# A nanobody at the lysine loop of a SpoVG family protein

A lysine projected from a loop of the target, just beyond a proline and a valine, into a cluster of aromatic and acidic side chains on the binder. The target was a SpoVG family protein from the bacterial candidate phyla, and the binder was a nanobody. All structures and binding effects described here were predicted by computation, and none should be taken as an experimental result.

Target sequence: MISYISEIQIIPVKPKAGIIAFASFVLNKDLFLGSIAVVTRPTGGFRLLYPTHKSGTKNFSIYHPINKKCAQEIENVIIKKFEEVMTHDRYSCYDPS

Starting nanobody: QVQLQESGGGLVQAGGSLRLSCAASGTISSINTMGWYRQAPGKEREFVAAIFWDGEAFYADSVKGRFTISRDNAKNTVYLQMNSLKPEDTAVYYCAVGVIGPNGRGVSLYWGQGTQVTVSS

Here is the predicted structure of the unmutated complex.
Amino acid sequence: MISYISEIQIIPVKPKAGIIAFASFVLNKDLFLGSIAVVTRPTGGFRLLYPTHKSGTKNFSIYHPINKKCAQEIENVIIKKFEEVMTHDRYSCYDPS
Amino acid sequence: QVQLQESGGGLVQAGGSLRLSCAASGTISSINTMGWYRQAPGKEREFVAAIFWDGEAFYADSVKGRFTISRDNAKNTVYLQMNSLKPEDTAVYYCAVGVIGPNGRGVSLYWGQGTQVTVSS
Repeated sequence: MISYISEIQIIPVKPKAGIIAFASFVLNKDLFLGSIAVVTRPTGGFRLLYPTHKSGTKNFSIYHPINKKCAQEIENVIIKKFEEVMTHDRYSCYDPS
Repeated sequence: QVQLQESGGGLVQAGGSLRLSCAASGTISSINTMGWYRQAPGKEREFVAAIFWDGEAFYADSVKGRFTISRDNAKNTVYLQMNSLKPEDTAVYYCAVGVIGPNGRGVSLYWGQGTQVTVSS
């Protein structure tokens, strides 16, 4: 097992600047990683935005995956969980209009 | 920086009611979403309910019809009215608050320390 991703939490948000949810998870049962944004693409689909800190004119990554395999594994499981929560919430969300 | 204070947990018999509160304080210009999550012993934290700044609310199926989420934007406080409580609702309940910065930049997710809810049969 290369990576173990658990305790995925999805926090829905009112959409703003393409952001539609936050996510968090635990890596290898050891490290809590939070404040990940789930972002829509204009062409469809979703991507993750890892947290950054702005200092002056520059943005600095707080954390991010350092290889493509890890990045893809995290994205796959978070987007899967997001779709489960949001698809269910869409039909469960009461829309009187 | 944002601090969250949950309250209202406790012991209640099945069929009873509790009302949870979570007040957010600190440097907050606006809160996009507030929500409640719970974690029973030996289980992962699970979604319970969330509410957006405009009052739109979302519920997990397991609590729909029994729990009501609301918020007071002037007080930056979210509430969870829990009715018809079942032993299965026993868990630590965590408040979550999501802030999206100006121009959609800078996301911040805050979690409270949790409040225990115990429902006896």

Residues are numbered sequentially along each chain, without an antibody numbering scheme. The lysine was target Lys14, and around it lay Asn32 from the binder's CDR1 loop and Phe52, Trp53, Asp54 and Glu56 from CDR2. In CDR3, Ile100, Val107 and Leu109 covered a nonpolar patch that included target Ile11, Ile19 and Phe22. The framework residues Tyr37, Arg45 and Trp111 lay along the target strand running from Gln9 to Ile11.

Each candidate carried one substitution in the binder, made on the best design so far and compared with it.

## The Lys14 loop

The first candidate carried Asn32Asp in CDR1, and computed binding went down. Asn32 had rested against target Val13 and Lys14 and formed a hydrogen bond with the Lys14 backbone. The variant could not be placed reliably on the target. Aspartate has nearly the shape of asparagine but lacks its amide hydrogen bond donor, which may have been what this position needed. Asn32 stayed.

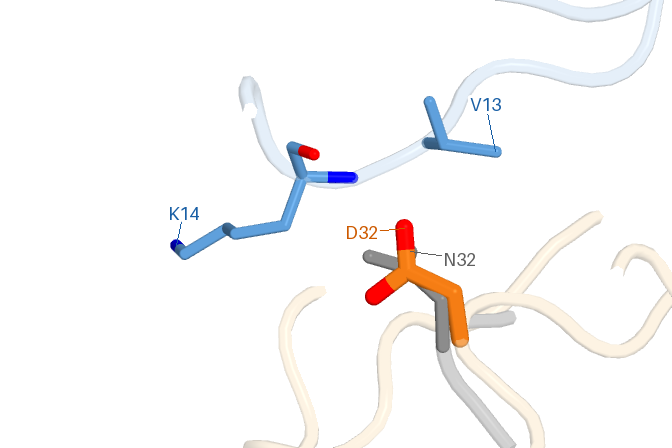
Binder Asn32Asp is shown beside target Val13 and Lys14, with the old side chain in gray, the new one in orange and the target's residues in blue. The close-ups each come from a single predicted structure, whose polar contacts are dashed; only those that persist from model to model count as bonds in the text.

Asp54Arg, in CDR2, was disfavored by the calculation. Asp54 had made a salt bridge with target Lys14, and with arginine there was no dependable model of the complex. The likely reason was the reversal of charge, which put a positive group beside the positive lysine. The starting design remained the best so far.

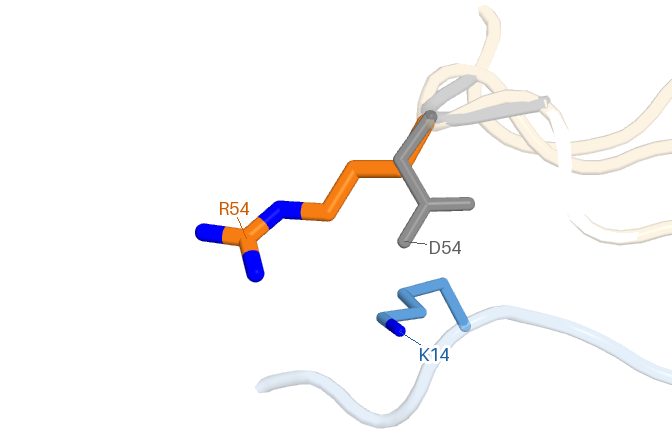
Asp54Arg is shown near target Lys14, with the variant laid onto the earlier design's pose.

## The CDR3 loop

With Ser108Arg, computed binding went up sharply. Serine had only grazed target Phe22 and Ser35, whereas arginine formed a hydrogen bond with the backbone of target Thr52. Elsewhere, binder Phe47 and Phe58 both gained contact with target Tyr91. Arginine carries hydrogen bond donors at the end of a long, flexible chain, so it probably reached an acceptor that serine could not. This candidate became the best design so far.

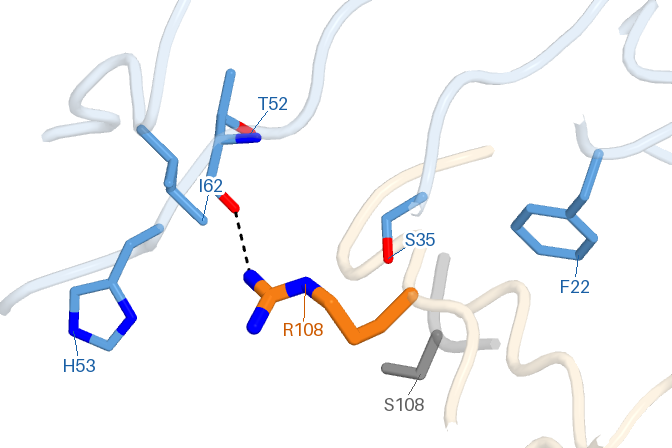
Ser108Arg is shown among target Phe22, Ser35, Thr52, His53 and Ile62.

Gly101Pro left computed binding about the same. Glycine and proline alike made only glancing contact with target Lys16, although the neighboring binder residue Ile100 lost its backbone hydrogen bond to that lysine. The loop apparently accepted the more rigid residue without profiting from it, and the substitution was not carried forward.

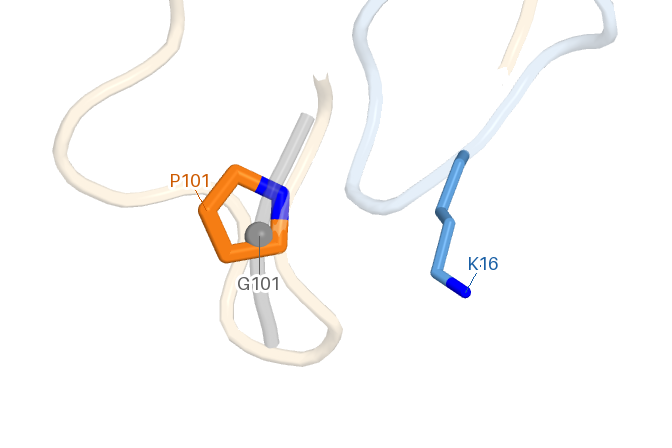
Gly101Pro appears beside target Lys16.

## The aromatic residues of CDR2

The next candidate, Trp53Ser, lowered computed binding. The tryptophan had lain against target Lys14, which the small serine scarcely reached, and the salt bridge from binder Glu56 to Lys14 disappeared too. A lysine has a hydrocarbon stem beneath its charged tip. A broad ring can cover that stem, and here it may also have held the tip near its acidic partners. Trp53 was retained.

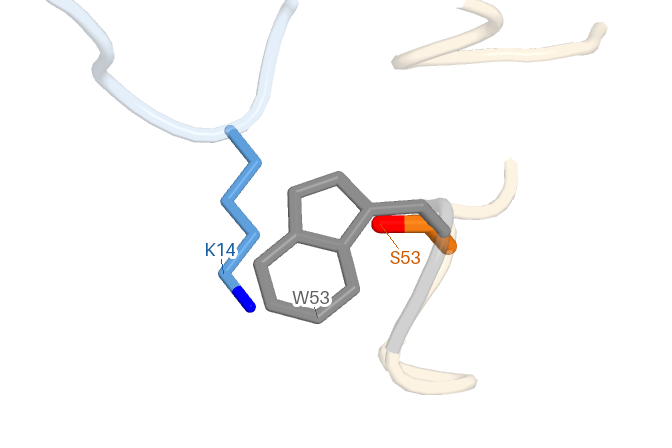
Trp53Ser is shown next to target Lys14.

Phe52Leu was strongly disfavored by the calculation. Phe52 had spanned target Pro12, Val13 and Lys14, and the leucine variant had no trustworthy predicted arrangement. Since leucine is also nonpolar, hydrophobicity alone seemed insufficient. The size and flat face of the ring probably mattered, as aromatic rings often fit well against proline. The substitution was dropped.

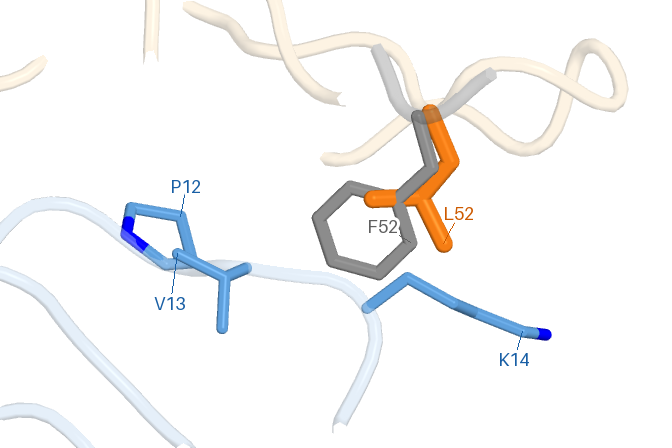
Phe52Leu is shown with target Pro12, Val13 and Lys14, the variant overlaid on the earlier design's pose.

Phe58Asp sent computed binding steeply down. In the best design so far, Phe58 leaned on target Tyr91, near the end of the target chain. With aspartate, the binder's placement became uncertain. Exchanging a ring for a short, charged group presumably removed nonpolar contact and added a side chain that is costly to shield from water. Phe58 was kept.

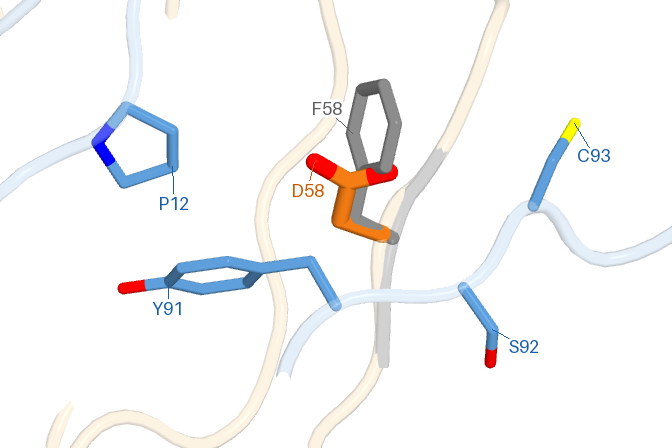
Phe58Asp is shown near target Pro12, Tyr91, Ser92 and Cys93, with the variant laid onto the earlier design's pose.

One position along, Tyr59Gly made no appreciable difference to computed binding. Tyrosine had just brushed target Tyr91 and Ser92, and glycine was similarly marginal beside Ser92 and Tyr94, while binder Phe58 picked up contact with target Cys93. That a whole ring could go suggested that it had contributed little to the interface, unlike its neighbor. The best design so far did not change.

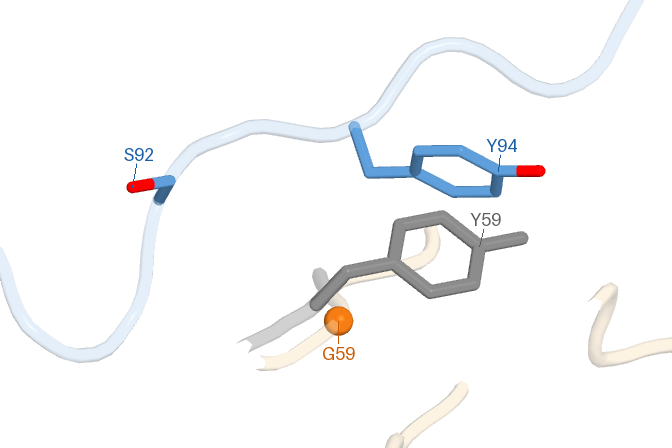
Tyr59Gly appears with target Ser92 and Tyr94.

## Around target Phe22 and Lys14

Val99Leu, in CDR3, was favored by the calculation. Both side chains made only faint contact with target Phe22, and the contact that was gained lay elsewhere, between binder Phe58 and target Cys93. The local contacts did not explain the improvement, although the longer side chain might have adjusted how the loop sat. Leu99 joined Arg108 in the best design so far.

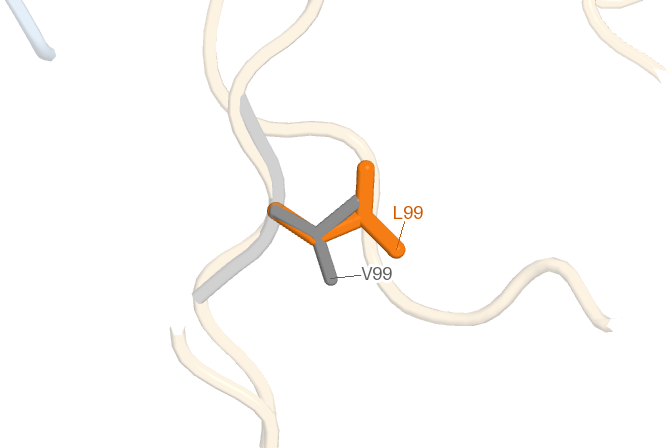
Val99Leu is shown with no target residue close enough to be drawn.

Back in CDR2, Trp53Asp brought computed binding down. Aspartate replaced the ring's contact with a salt bridge to target Lys14, but binder Glu56 lost its own bridge to that lysine. Binder Phe47 and Phe58 also came away from target Tyr91 and Cys93, respectively. Taken with the serine variant, this suggested that covering the lysine was worth more than offering it another acid. The tryptophan stayed.

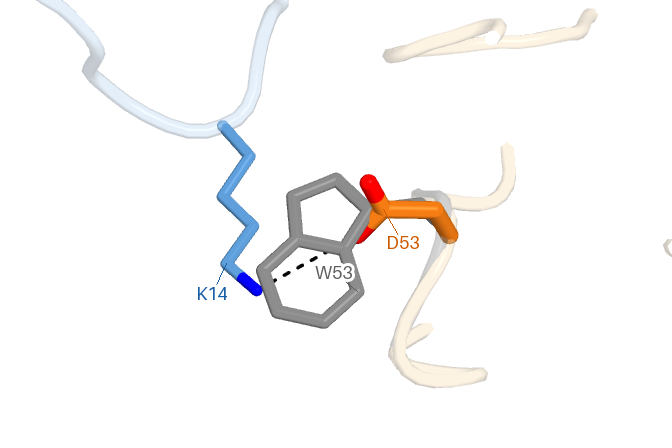
Trp53Asp is shown beside target Lys14.

The calculation strongly disfavored Gly98Ala, at the start of CDR3. Alanine pressed against target Phe22, which glycine had hardly touched, while binder Leu109 lost its contact with that ring. Binder Phe47 left target Tyr91, and Phe58 exchanged target Cys93 for Arg90. Binder Asn32 gained contact with target Val13, and Asp61 gained a hydrogen bond to target His88. Despite these additions, the extra methyl group may have crowded CDR3 or restricted a backbone shape open to glycine. Gly98 was retained.

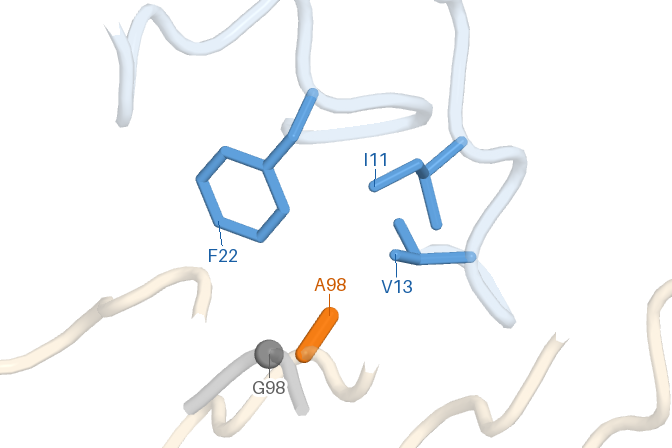
Gly98Ala is shown among target Ile11, Val13 and Phe22.

## The end of CDR3, with positions in CDR1 and CDR2

With Leu109Asp, computed binding went far down. Leu109 had nestled against target Ile11, Phe22 and Ser35, with a hydrogen bond from its backbone to Ser35. No convincing complex emerged for the variant. A carboxylate beside isoleucine and phenylalanine would give up water without finding a compensating charge, a plausible reason for the loss. The candidate was set aside.

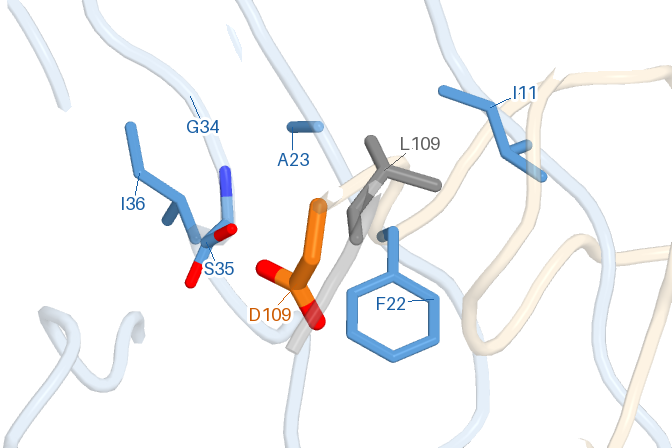
Leu109Asp is shown with target Ile11, Phe22, Ala23, Gly34, Ser35 and Ile36, the variant overlaid on the earlier design's pose.

Arg108Asn was heavily disfavored by the calculation. The hydrogen bond to the target Thr52 backbone was lost. Asparagine instead lay against target Gly34 and Ser35, bonding to both the backbone and side chain of Ser35. Binder Phe47 moved from target Tyr91 to Val85, and Phe58 lost target Cys93. The binder seemed to have shifted, and the new hydrogen bonds apparently could not replace the arginine's longer reach. Arg108 stayed.

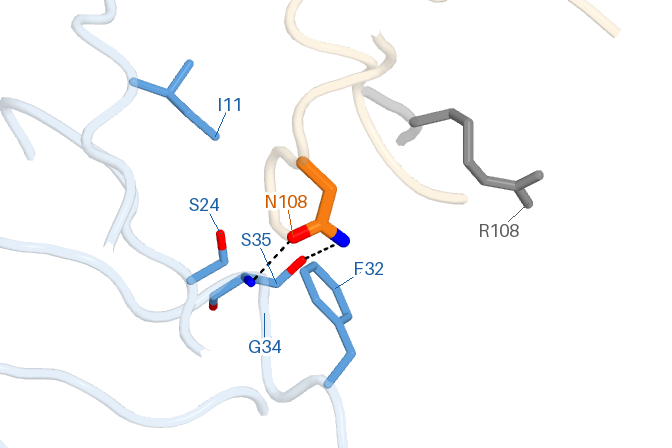
Arg108Asn is shown near target Ile11, Ser24, Phe32, Gly34 and Ser35, with the old binder laid onto the new pose.

Computed binding held roughly steady with Ser30Asn in CDR1. Neither residue kept a lasting contact with the target, so exchanging one small polar side chain for another probably had little to act on. The substitution was not adopted.

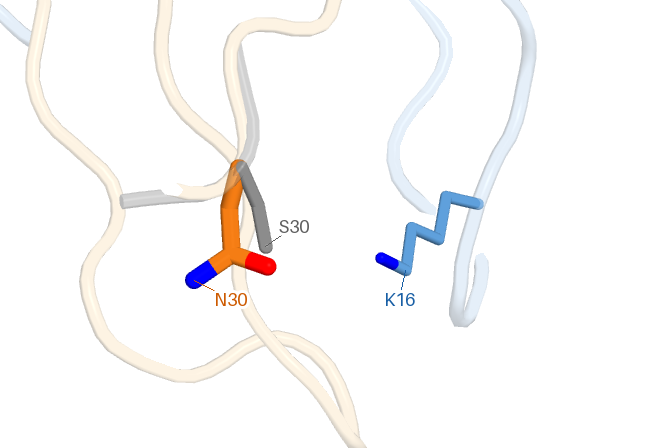
Ser30Asn appears with target Lys16.

Arg108Phe produced a large fall in computed binding. Where arginine had bonded to the target Thr52 backbone, the phenylalanine variant could not be positioned with confidence. Its ring is bulky but has no hydrogen bond donor. Serine, asparagine and phenylalanine had now all fared much worse than arginine, suggesting a need for both length and a donor, perhaps helped by positive charge. Arginine was again retained.

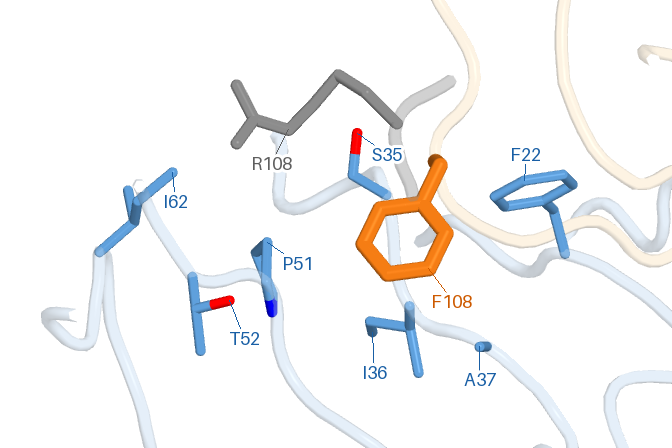
Arg108Phe is shown among target Phe22, Ser35, Ile36, Ala37, Pro51, Thr52 and Ile62, with the variant laid onto the earlier design's pose.

In CDR2, Ala50Trp drove computed binding sharply down. The alanine's methyl group had sat against target Pro12, and the tryptophan variant yielded no reliable arrangement. Binder Thr33 and Phe52 also met that proline, so there was probably too little room for a large ring. The candidate was discarded.

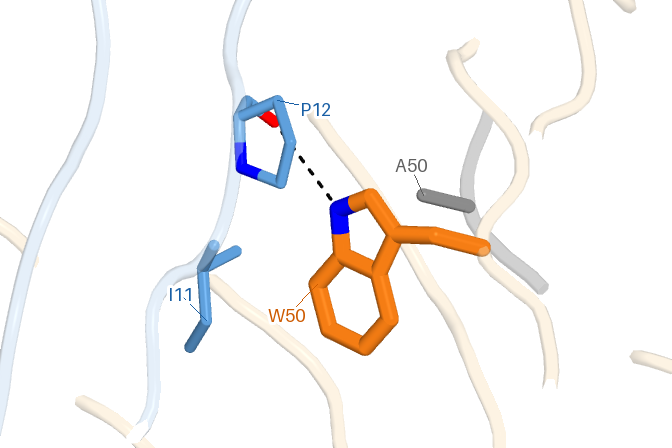
Ala50Trp is shown beside target Ile11 and Pro12.

With Leu109Ser in CDR3, computed binding went up. Serine gave up leucine's close fit against target Ile11 and Ser35, but kept the Phe22 contact and the hydrogen bond from its own backbone to Ser35. It also added a hydrogen bond to the Ser35 backbone. Elsewhere, binder Asn32, Thr33 and Phe58 gained contact with target Val13, Ile11 and Arg90, respectively, while Glu44, Phe47 and Ala50 lost contact with target Glu7, Tyr91 and Pro12. The contrast with aspartate suggested that this position accepted a neutral polar group with a bonding partner, but not a negative charge. Ser109 was carried forward.

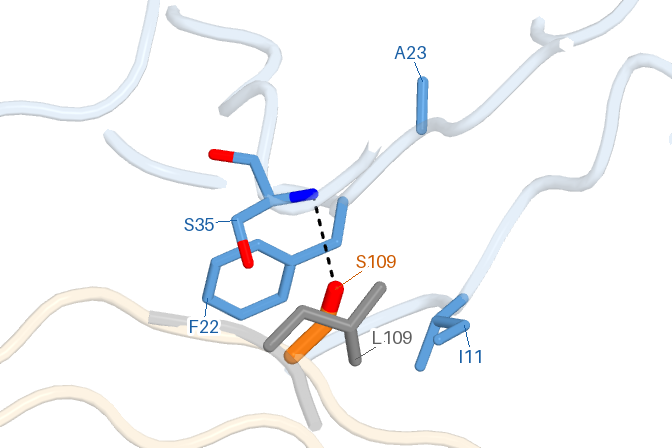
Leu109Ser is shown among target Ile11, Phe22, Ala23 and Ser35.

## The whole interface

The best design overall combined Val99Leu, Ser108Arg and Leu109Ser. Its computed binding was far above that of the starting nanobody, and its interface was predicted with confidence.

Final nanobody: QVQLQESGGGLVQAGGSLRLSCAASGTISSINTMGWYRQAPGKEREFVAAIFWDGEAFYADSVKGRFTISRDNAKNTVYLQMNSLKPEDTAVYYCAVGLIGPNGRGVRSYWGQGTQVTVSS

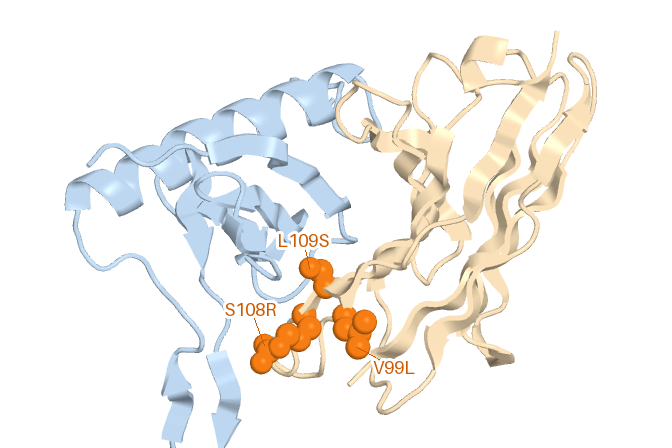
The final complex is shown with the target in pale blue, the binder in pale orange and the side chains that differ from the start as orange spheres.

Around target Pro12 to Lys14, the predictions favored aromatic cover together with complementary charge: rings at binder positions 52 and 53, an acid at 54 alongside Glu56, and a neutral amide at 32. They also preferred a small residue at 50 and phenylalanine at 58, facing the end of the target chain.

In CDR3, where Ile100 and Val107 covered target Ile19 and Phe22, the predictions favored glycine at 98, leucine at 99 and side chains able to bond to the target backbone. Arginine at 108, reaching Thr52, gave the largest gain, and serine at 109 added a bond to Ser35. The substitutions tried at binder positions 30, 59 and 101 mattered little. The changes to avoid, by these calculations, were removing the rings at 52, 53 or 58, adding bulk at 50 or 98, placing a positive charge at 54, introducing aspartate at 32 or 109, and giving up the arginine at 108.